How can a small helical binder suit a surface that mixes aromatic rings, exposed glycine backbone and flexible, positively charged side chains? That is the problem posed by this site on a bacterial DUF1801 domain-containing protein.

Target sequence: MAENKTKPTSVSVADFVNGAEPPQRRAEAQQLIEMMERISGEPATMWGPSIIGFGRYAYTYESGHSGEAPRIAFSPRKSALTLYLGSEYPARDELLAKLGKHKKGKGCLYITKLADVDAAVLEEMIAASWRERLERYPL

Starting 64-residue minibinder: QSVFDKIEKADEEAVDSGEGNYDEDILSLYFFFLYDELERLKTDEEIDKRLKEILEEYKRSISQ

Every structure and binding outcome here comes from computation, and none from measurement. Each variant is built on and compared with the incumbent, the best design so far.

What does F32I do in the binder's second helix?

Prediction: Computed binding goes down. Binder Phe32 lies against target Ile51, Phe74, Thr82, Tyr84 and Cys108. A shorter, branched isoleucine may cover this patch less well, but the variant cannot be placed reliably, so its contacts are unknown.

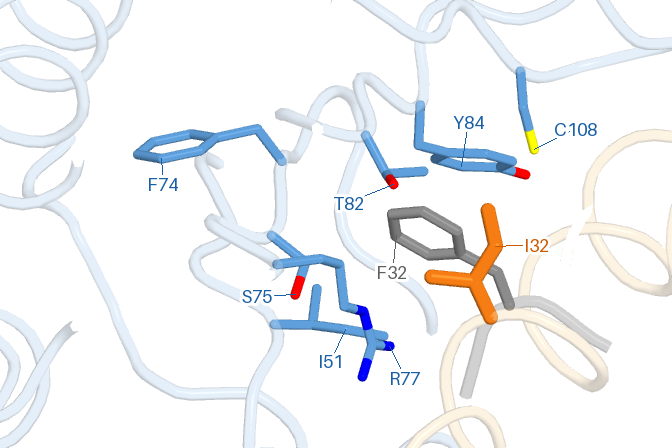
F32I, with the old side chain gray, the new one orange and target residues blue, including Ile51, Phe74 and Tyr84. These views use one predicted model apiece and draw its polar contacts as dashes; some don't hold up in repeat predictions, and the text doesn't count them.

How does E12S/I26H/F33W fare?

Prediction: The combination is expected to enhance affinity, and becomes the incumbent. Binder His26 stays against target Tyr57 and Tyr59 and adds a hydrogen bond to Tyr57, which isoleucine cannot make. Trp33 gains a hydrogen bond to the target's Lys5 backbone, while Ser12 still touches target Lys106. This variant cannot separate their contributions.

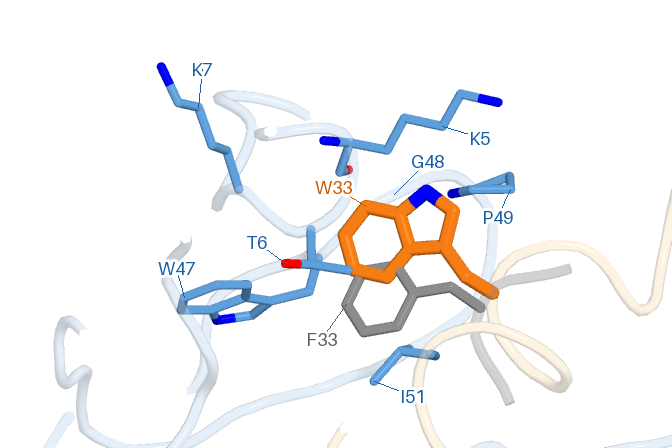
F33W beside target Lys5, Thr6, Trp47 and Ile51.

What about D11V in the first helix?

Prediction: Predicted affinity rises, and the mutation is carried forward. Both side chains rest against target Lys106, but valine may better suit the lysine's hydrocarbon stem. Binder Glu24 also gains contact with that lysine and a hydrogen bond to target Ser87, so the benefit could be partly indirect.

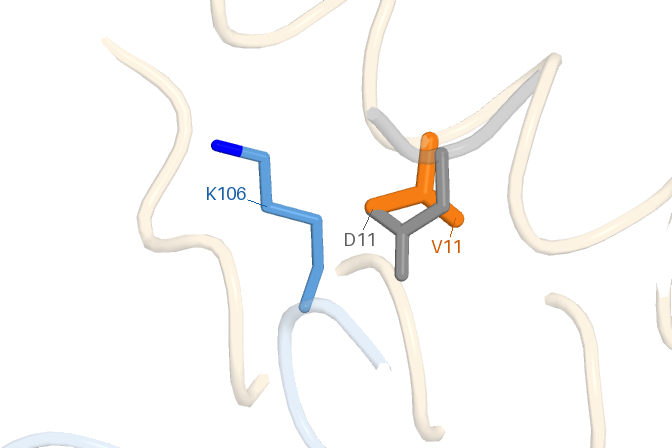
D11V next to target Lys106.

What follows from D5E/D16L/D25G?

Prediction: The set is predicted to be harmful. Binder Glu5 preserves the salt bridge to target Lys103, but Leu16 gives up the one to target Lys106, and Gly25 loses the hydrogen bonds to target Ser87. Either loss could matter, as could glycine's tendency to loosen a helix.

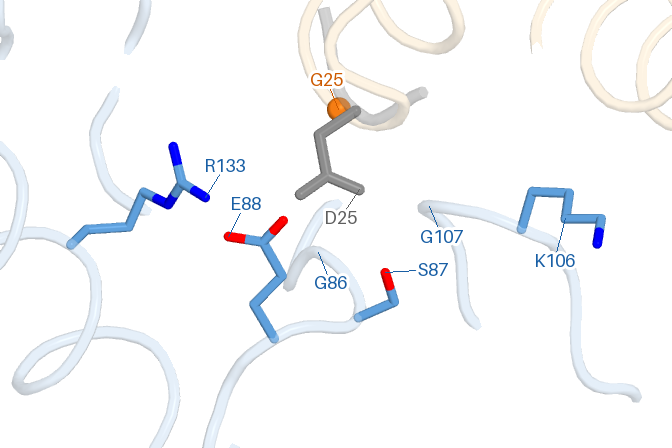
D25G near target Gly86, Ser87 and Glu88.

How does the interface respond to L29A?

Prediction: Predicted affinity falls sharply. Binder Leu29, in the second helix, touches target Thr6, Ala69 and Tyr84, whereas alanine makes no lasting contact. Trimming the side chain probably leaves a gap in the nonpolar middle of the interface.

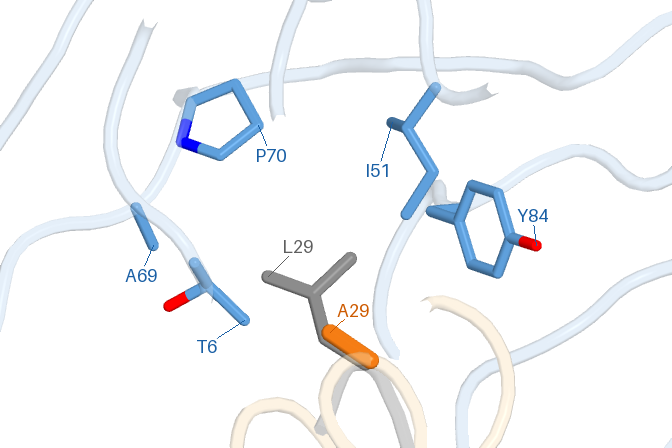
L29A among target Thr6, Ala69, Pro70 and Tyr84.

What happens with E24Y/F32E/D36N?

Prediction: Together they are expected to reduce affinity. Binder Glu32 forms a salt bridge with target Arg77 and a hydrogen bond with Tyr84, but loses the ring's contact with Tyr110. Asn36 gives up the aspartate's bonds to target Ser50 and Arg77, and Tyr24 drops the hydrogen bond to target Ser87. The new polar pairings apparently do not repay these losses.

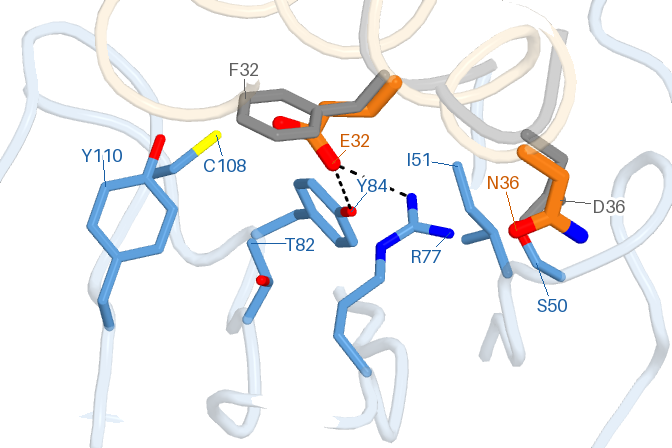
F32E and D36N with target Ser50, Arg77, Tyr84 and Tyr110.

What is the effect of D5G/S63Q/Q64N, near the binder's ends?

Prediction: These mutations are predicted to be harmless but bring no clear gain, so the incumbent stays. Binder Gly5 loses the salt bridge to target Lys103, Gln63 remains at the fringe, and Asn64 makes a backbone hydrogen bond to target His65. These positions may matter little, or their changes may cancel.

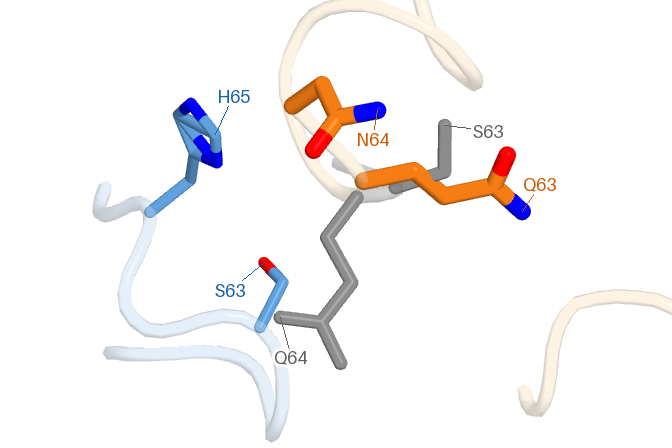
S63Q and Q64N alongside the target's Ser63 and His65.

How does F32S compare with the incumbent?

Prediction: It is predicted to diminish binding. Binder Ser32 keeps the backbone hydrogen bond to target Arg77 and adds a hydrogen bond to Tyr84, but no longer reaches Cys108 or Tyr110. The ring's broad surface seems more valuable here than an added polar bond.

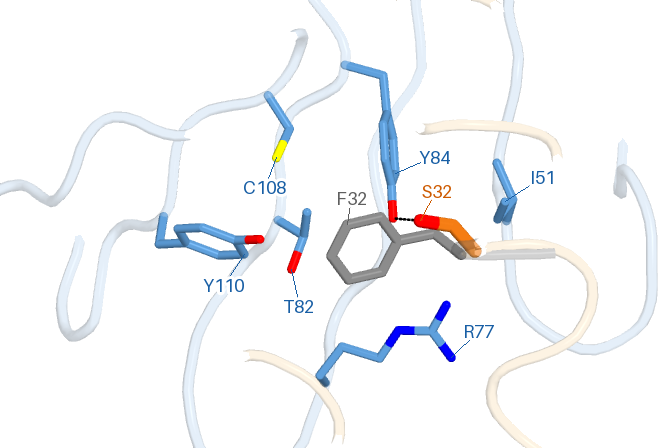
F32S facing target Arg77, Tyr84, Cys108 and Tyr110.

What comes of W33F, which restores the starting residue?

Prediction: Computed binding goes up, making this the incumbent. Both rings meet target Thr6, Trp47 and Gly48, but phenylalanine trades contact with Lys5 and Lys7 for Ile51. The smaller ring may sit better in this nonpolar patch. This suggests that the earlier gain came from E12S, I26H or both.

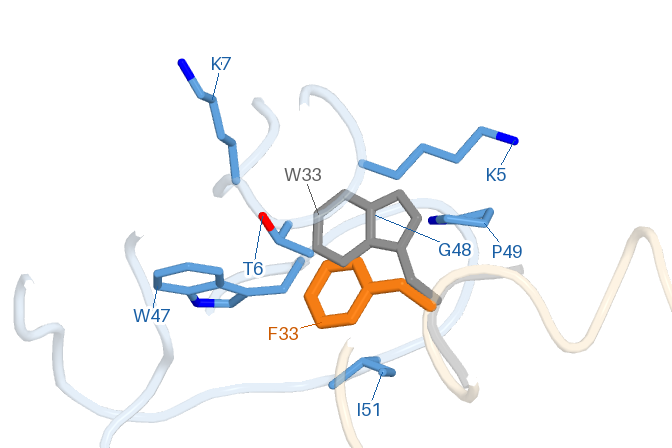
W33F beside target Thr6, Trp47, Gly48 and Ile51.

What does F4R do in the first helix?

Prediction: Computed binding is about level, and the incumbent is retained. Binder Phe4 touches target Arg77, Ala80, Thr82 and Tyr110. Arginine keeps only Tyr110 of these and sits near the like charge of target Lys103. Gains elsewhere, including binder Leu29 against target Ala69, may compensate.

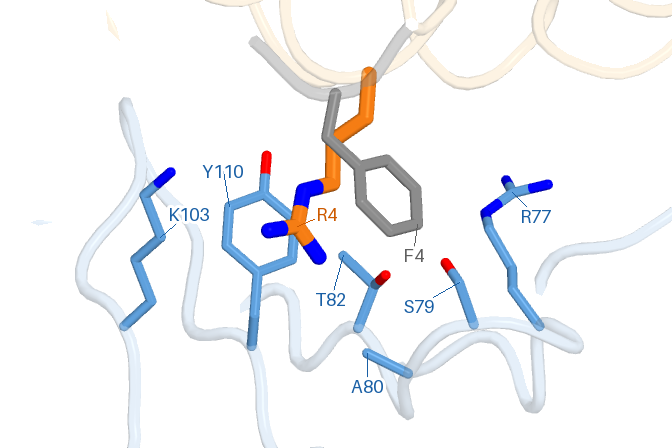
F4R near target Thr82, Lys103 and Tyr110.

How does D25F fare in the second helix?

Prediction: The mutation is expected to reduce affinity. Binder Asp25 hydrogen-bonds to both the side chain and backbone of target Ser87. Phenylalanine lies against target Tyr84, Gly86 and Arg133 but cannot make those bonds, which appear to be worth more than the added nonpolar contact.

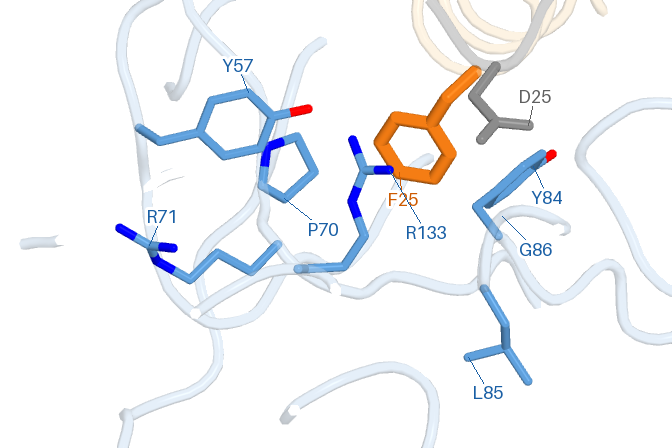
D25F among target Tyr84, Gly86 and Arg133.

And D25S at the same position?

Prediction: Predicted affinity falls. Serine removes the binder's negative charge near target Glu88, yet only grazes target Gly86, Ser87 and Gly107. Polarity alone seems insufficient, perhaps because this loop needs the reach and geometry of aspartate's carboxylate.

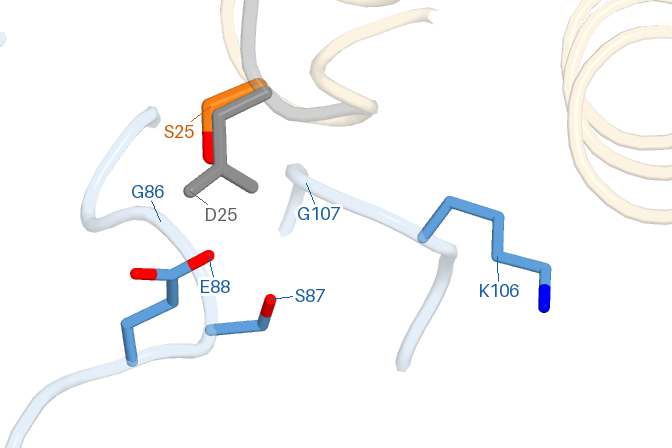
D25S next to target Gly86, Ser87, Glu88 and Gly107.

What happens with D25Q/H26F/F32V?

Prediction: Computed binding drops steeply. No dependable model of the complex emerges, so new contacts cannot be read. The mutations replace the binder's hydrogen-bond partners for target Ser87 and Tyr57 and its ring against target Tyr84, and the damage may be cumulative.

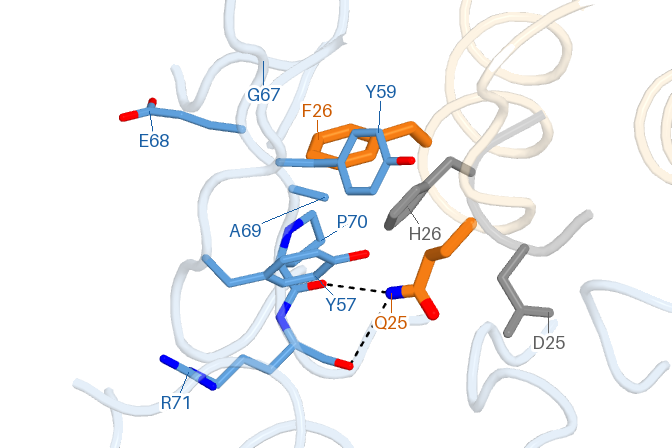
D25Q and H26F with target Tyr57, Tyr59 and Pro70.

What about E8R/S28A/E57L, with a mutation in each helix?

Prediction: The trio is predicted to be very harmful. Binder Glu8 hydrogen-bonds to target Tyr110 and the Lys106 backbone. Arginine loses both bonds and brings positive charge close to target Lys103. Binder Ala28 still touches target Gly107, and Leu57 hardly reaches the target. The charge reversal is thus a plausible cause, though it is not tested alone.

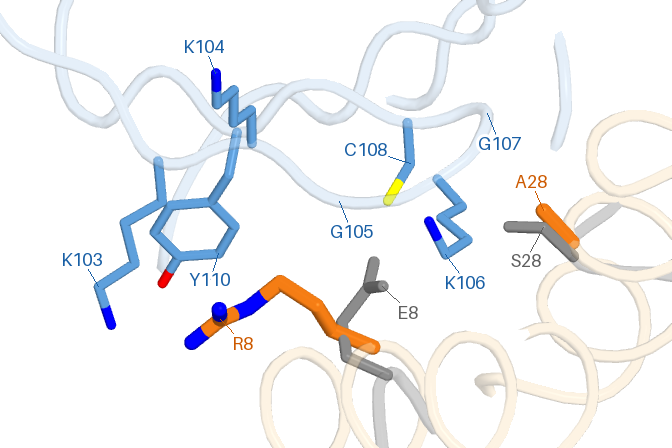
E8R and S28A near target Lys103, Lys106, Gly107 and Tyr110.

How does the design respond to E8Q/S12N/F33P?

Prediction: This variant is expected to reduce affinity greatly, and its position on the target is uncertain. Proline removes the binder's ring from target Trp47 and Ile51 and, lacking a backbone amide hydrogen, may disrupt the second helix. The other mutations, notably the loss of charge at binder position 8, may contribute.

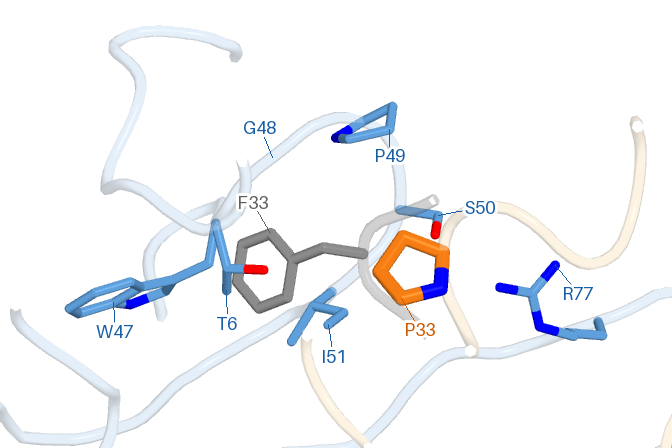
F33P beside target Trp47, Gly48 and Ile51.

What is the effect of S28T/E57I/S61N?

Prediction: Computed binding goes down. Binder Thr28 exchanges contact with target Gly107 for Cys108 and a hydrogen bond to the Lys106 backbone, while binder Ile57 and Asn61 only skim the surface. Elsewhere, binder Asp16 loses its salt bridge to target Lys106. The contacts offer no clear explanation.

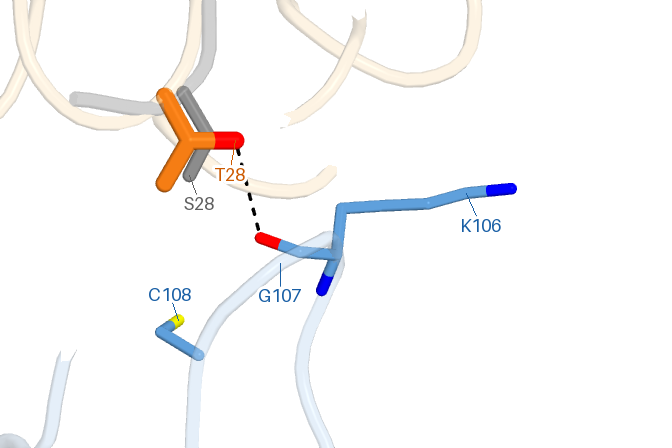
S28T alongside target Lys106, Gly107 and Cys108.

The best design overall carries D11V/E12S/I26H, and its predicted binding is far better than that of the start.

Final sequence: QSVFDKIEKAVSEAVDSGEGNYDEDHLSLYFFFLYDELERLKTDEEIDKRLKEILEEYKRSISQ

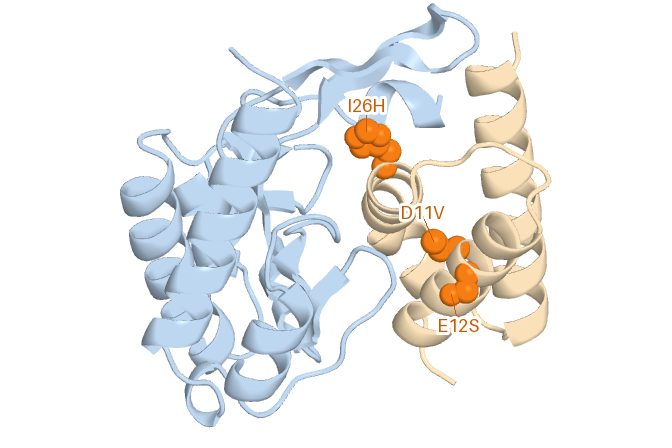
The whole final complex, with the target pale blue, the binder pale orange and side chains that differ from the start as orange spheres.

The predictions favor a binder whose second helix presents a nonpolar center: Leu29 and Phe32 against target Tyr84, and phenylalanine in preference to tryptophan at position 33, against target Trp47 and Ile51. Around it they favor well-placed polar groups, most clearly binder Asp25 at target Ser87. Binder His26 at target Tyr57, Asp36 at target Ser50 and Arg77, and Glu8 at target Tyr110 fit this pattern, though their support comes only from combined mutations. Beside target Lys106, valine is preferred to aspartate at binder position 11.

The same predictions argue against shrinking binder Leu29, removing the ring of Phe32, or exchanging Asp25 for either a smaller or an aromatic side chain. Less directly, they warn against proline in the second helix and against positive charge at position 8, which faces the target's lysine-rich loop.